Tuning a nanobody against a bacterial acetyltransferase

The starting design is a 113-residue nanobody that sits against a largely helical face of its target, a bacterial CatB-related O-acetyltransferase. All structures and outcomes here are computed, and none comes from a binding measurement.

Target: MQLVDLLFYKVDDWFSLYPFVEVITDAYIGKEDTVIGDGAWIGMRAMIMPGITIGEGAIIASGAVVTKNVAPYTIVAGNPAQLVKTRFAQQIIDDLLALQLYEWPTDKFTKLQAFICAADIDILVEQALKYDLEHE

Starting nanobody: DVQLVESGGGLVQPGGSLRLSCAASESVFSNSIFAWYRQGPGEQRELVAVIRTSGRTKYADSVKGRFTISRDNAKNMVYLLMSNLRPEDTAVYYCNRPAGSPWGQGTQVTVSS

The two are predicted to dock like this:
């Protein structure tokens, strides 16, 4: 099971793909805004300092203390949090960012979720482009 | 606010060549995937060529070996070099990206003897 499969493992449970930005946006108080990118996973009891950006699709391990910005589709852990690894090869990360998949209407995301879970970026890109032909 | 403008179309004889251009604003060009589409008379728009962020390309079977998609990041341009054109390549050609931009006016390519 690849990390791509883990990110999209719960394709029928969209909770894991959408909600963290809305849950966390009210957490910053009286300072620079902390921004949580779409699709980010925040582990239990993680602490994120004010003014931090958590990139799209990043994973913050449980108990981590995040003191620096976290790049998209990376895993960080510890206190202070350090890079553990990227979730995917950089070319795949670049294409995922270029798809802007979290900006898609819910309809598009739902219809293409099987391709998101297939862990084949080439097919996902093609199907996303073809979807736009049908839904101008 | 993403703007894509197609140009370079025209009238050409069968077997001829044209290079289409797609100008993109700087704000969308970095880390983008681009595609060329075409719509023939009375037909639905179809995907013709794709260029990935890495520079990898893929083509519809009908144009493979004759068309080449490329990009120039410094100029914020995407190109479609069309060679050995056939009457069935007659269409309005459009560029777009997967995040979706409003379709431009396109650029007409007409291949006739």

Numbering runs sequentially along each chain, with no antibody scheme. The binder's I33, in CDR1, rests on target D95, A98, L99 and V125. In CDR2, R52 forms salt bridges with target D95 and D122, while T53 hydrogen-bonds to that same D95. In CDR3, P98 touches target L99 and L129, and framework residues cover target L129 and L133. Each candidate carries substitutions in the binder and is compared with the template, the best design so far.

Do N31→Y, V50→M and P98→I strengthen or weaken the complex? Prediction: neither, so the template stays. M50 and I98 both reach target V125, but position 98 loses its backbone hydrogen bond to target K108, and binder Y37 loses its bond to target L129's backbone. Gains and losses may cancel.

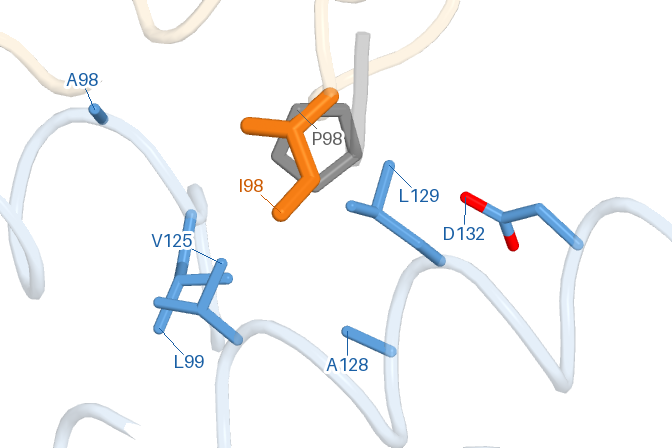
P98→I near target L99, V125 and L129, with the old side chain gray, the new one orange and target residues blue. These views use one predicted model apiece and draw its polar contacts as dashes; the text goes by what most predictions agree on, which may be fewer bonds.

Is S32→R with I33→D and S54→Y an upgrade? Prediction: no, a downgrade. The candidate has no reliable pose to inspect. Putting a charge where isoleucine meets target L99 and V125, close to the acidic D95, is a plausible cause.

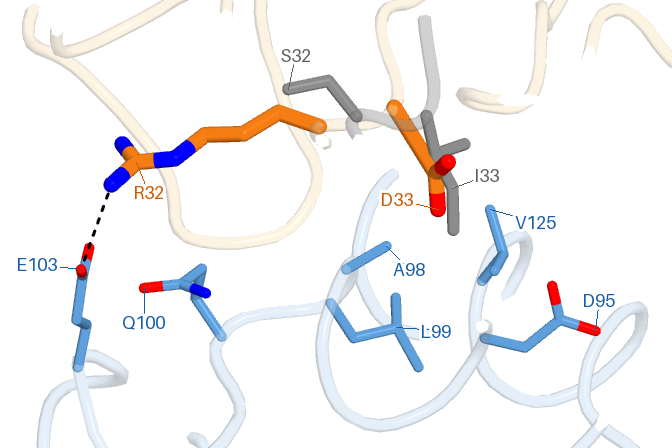
I33→D and S32→R near target D95, A98, L99 and V125.

Is it true that T53→I, S54→T and P98→R would leave binding unaffected? Prediction: no, binding would drop. I53 loses both hydrogen bonds to target D95, and R98 trades nonpolar contact with target L99 and L129 for a hydrogen bond to Q100. Both exchanges may cost more than they return.

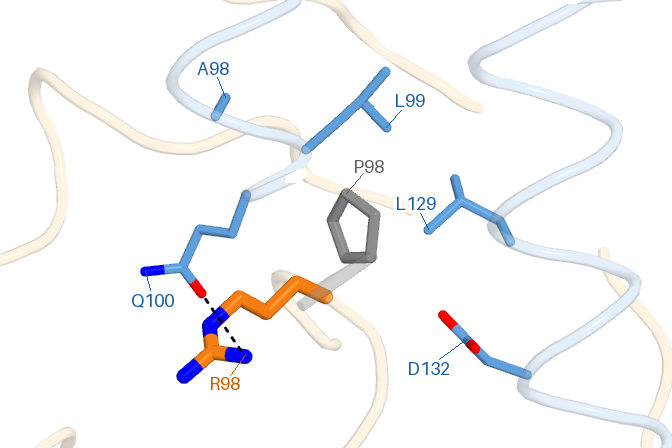
P98→R near target L99, Q100 and L129.

Should the combination of A35→R, T53→L and R97→S be avoided? Prediction: yes, binding drops sharply. The pose is uncertain, though arginine may be too large and polar for the spot where alanine meets target L129.

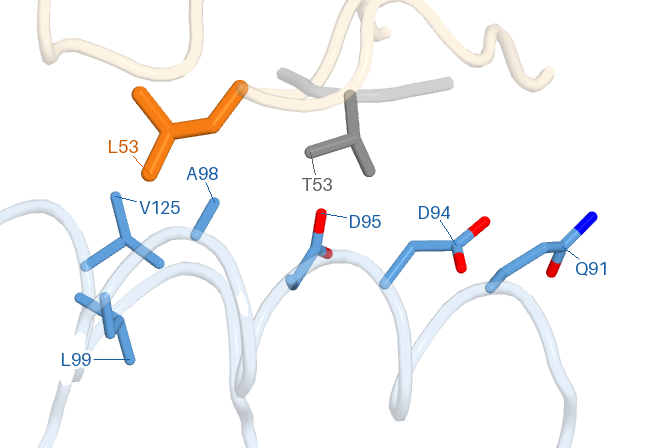
T53→L near target D94, D95 and A98.

Is the candidate with N31→W, S54→L and P98→W a stronger binder? Prediction: no, a much weaker one. No convincing placement emerges. All three side chains grow, so crowding is possible, notably where proline lies against target L99 and L129.

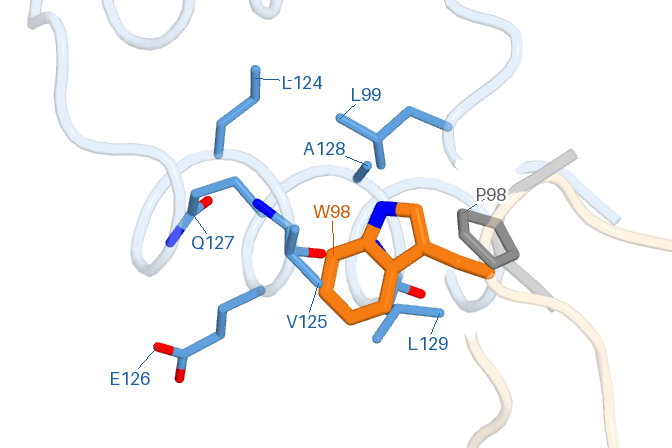
P98→W laid onto the template's pose, near target L99, V125 and L129.

Judge I33→L, S54→I and A99→G: does binding drop? Prediction: yes, it drops. L33 exchanges target D95 and L99 for L129, I54 leaves target Q91, and G99 only grazes target Q100. Binder T53 also loses its backbone bond to target D95, suggesting a looser fit across the loops.

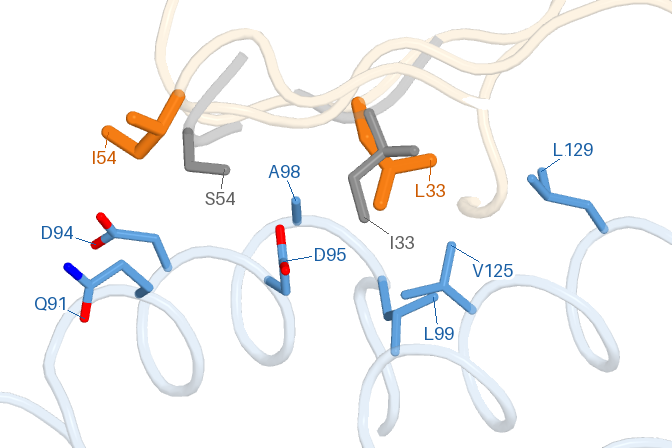
I33→L and S54→I near target Q91, D95, L99 and V125.

Do N31→Y, I33→V and T53→N strengthen or weaken the complex? Prediction: they weaken it greatly. Without a dependable pose, contacts cannot explain why. N31→Y has already appeared in a neutral candidate, which casts more suspicion on the other two.

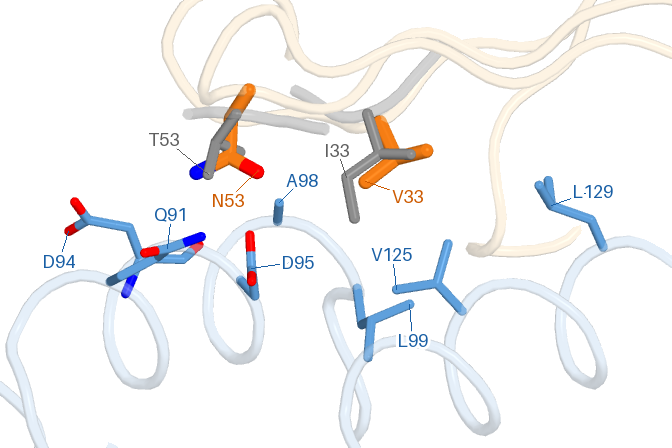
T53→N and I33→V near target D94, D95, L99 and V125.

Is A35→S with R97→H and G100→Y an upgrade? Prediction: no, a downgrade. The polar S35 keeps only slight contact with target L129, H97 just brushes target D132, and Y100 finds no lasting partner. Binder W103 also slips off target L133, so the loss may reflect thinner nonpolar contact.

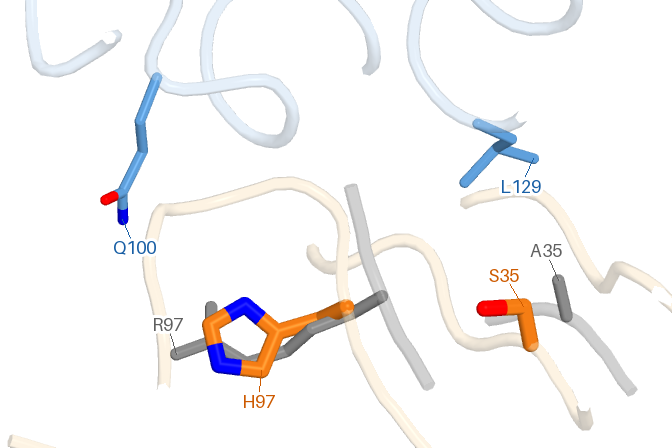
R97→H and A35→S near target Q100 and L129.

Would A35→I, R56→F and P98→H leave binding unaffected? Prediction: yes, essentially unaffected. I35 keeps target L129, and position 56 still has no stable partner. H98 hydrogen-bonds to target K108, D132 and the backbone of L99, but binder Y37 and T53 each lose a hydrogen bond, perhaps offsetting the gain.

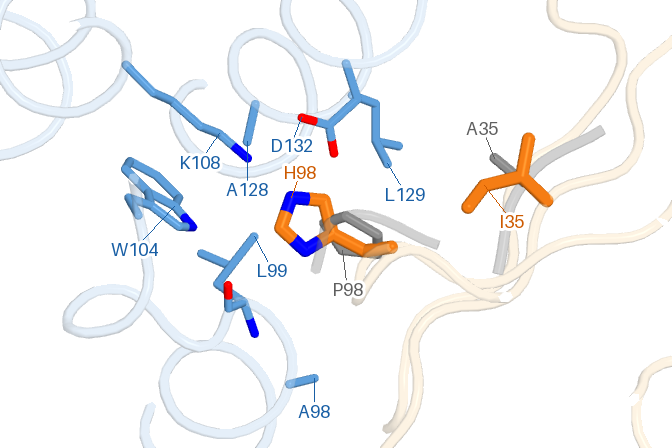
P98→H and A35→I near target L99, K108, L129 and D132.

Should N31→F with I33→G and S54→R be avoided? Prediction: yes, binding drops. R54 gains a salt bridge to target D94, but glycine gives up isoleucine's contacts with target D95, L99 and V125. The new charge pair probably cannot pay for that gap.

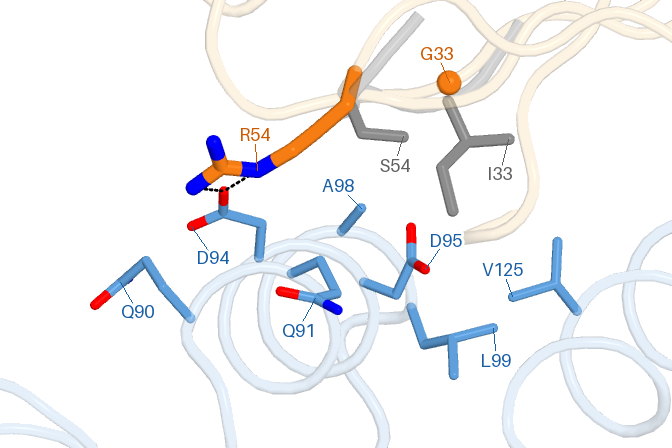
I33→G and S54→R near target D94, D95, L99 and V125.

Is the candidate with I33→K, R56→T and A99→Y a stronger binder? Prediction: no, it is far weaker. Its position on the target is unresolved. Lysine may suit I33's mostly nonpolar seat poorly, and tyrosine may be too large beside target Q100.

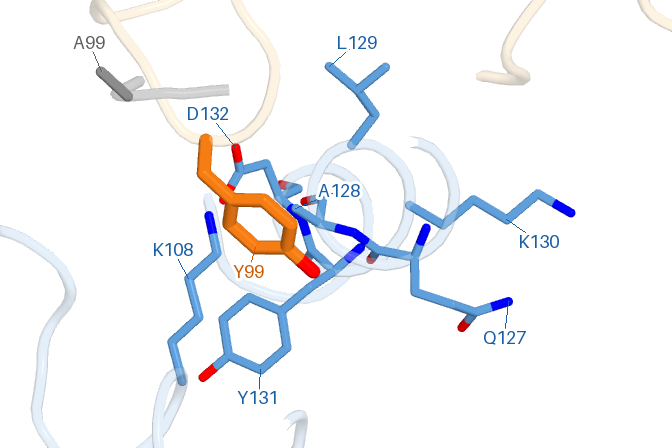
A99→Y laid onto the template's pose, near target K108, L129 and D132.

Judge R52→K, T53→L and A99→Q: does binding drop? Prediction: yes, it falls. K52 keeps the salt bridge to target D122 but not the one to D95, and L53 makes neither of threonine's hydrogen bonds to that residue. Q99 gains a bond to target Q100, apparently too little to compensate.

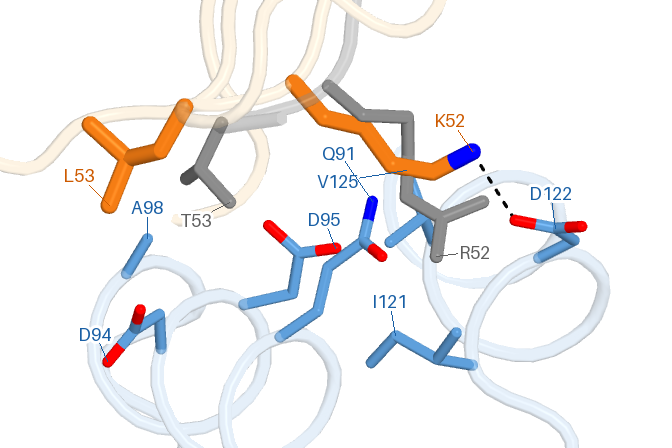
R52→K and T53→L near target D94, D95 and D122.

Do T53→V, R56→K and G100→P strengthen or weaken the complex? Prediction: they strengthen it, and this candidate becomes the template. Valine, shaped much like threonine, gives up the side-chain hydrogen bond to target D95 but keeps the backbone one. K56 forms a salt bridge with target D122, where arginine had no steady partner. P100 settles against target D132, as does a new hydrogen bond from binder A99's backbone. Any of the three could contribute.

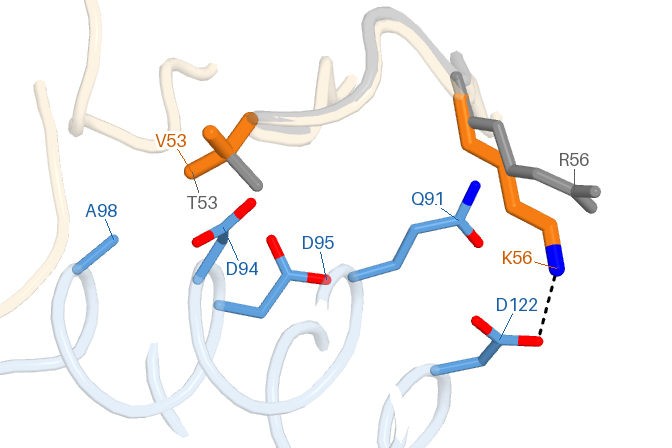
T53→V and R56→K near target D94, D95 and D122.

Is S30→K with R52→F and S54→Q an upgrade? Prediction: yes, an upgrade, and all three join the template. F52 gives up arginine's salt bridges but lies against target D95, D122 and V125. Binder K58 switches from target E126 to D122, so the lysines may be covering the need for charge there. Q54 rests on target Q91 and hydrogen-bonds to D94, while position 30 remains out of steady contact.

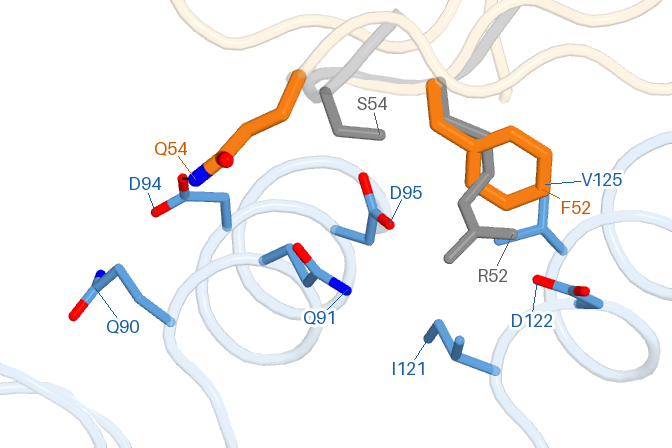
R52→F and S54→Q near target Q91, D94, D122 and V125.

Is it true that V53→L, P98→E and A99→T would leave binding unaffected? Prediction: no, binding would drop steeply. L53 loses the backbone bond to target D95. E98 pairs with target K108 but also sits near the acidic D132, where repulsion is likely. T99's new hydrogen bond to target Q100 does not appear to rescue the candidate.

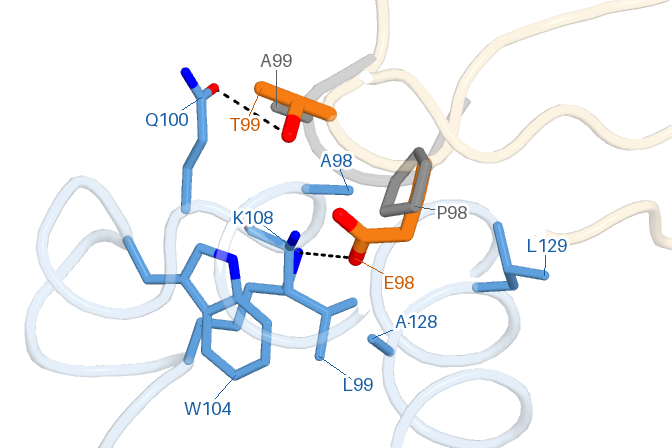
P98→E and A99→T near target L99, Q100, K108 and L129.

Should N31→H with P98→A and A99→V be avoided? Prediction: no, it boosts binding, and all three are kept. The contacts explain little. H31 skims target A98 as asparagine did, the binder's new A98 touches the target more lightly than proline, and V99 keeps target Q100. Binder I33 does regain target L99, lost when the template last changed, perhaps because the loops sit better together.

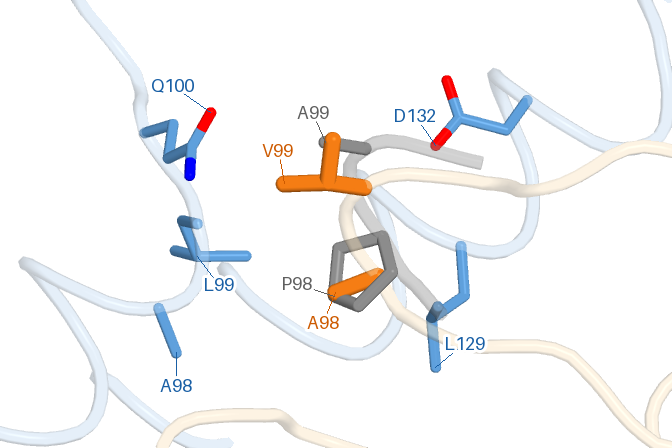
P98→A and A99→V near target L99, Q100 and L129.

That candidate is the best overall, predicted to bind far better than the start, with a confidently modelled interface. It carries S30→K, N31→H, R52→F, T53→V, S54→Q, R56→K, P98→A, A99→V and G100→P.

Final nanobody: DVQLVESGGGLVQPGGSLRLSCAASESVFKHSIFAWYRQGPGEQRELVAVIFVQGKTKYADSVKGRFTISRDNAKNMVYLLMSNLRPEDTAVYYCNRAVPSPWGQGTQVTVSS

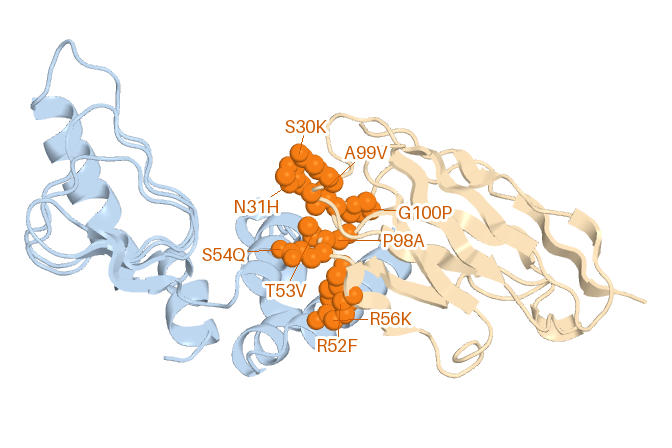
The final complex, with the target pale blue, the binder pale orange and side chains that differ from the start as orange spheres.

Because the substitutions come in groups, lessons about single positions are inferences. The predictions favor a nonpolar center: binder I33 on target L99 and V125, F52 on target V125, L47 and V50 on target L129, and Y37 and W103 on target L133. Around it, they favor lysines at binder positions 56 and 58 for target D122, glutamine at 54 for target Q91 and D94, and a compact valine at 53 that preserves the backbone bond to target D95. In CDR3, they favor alanine at 98, valine at 99 against target Q100, and proline at 100 against target D132.

They disfavor replacing binder I33, putting leucine, isoleucine or asparagine at 53, polar residues at 35, and charged residues or tryptophan at 98. On this surface, a new hydrogen bond or salt bridge seems worth having mainly when the existing fit survives.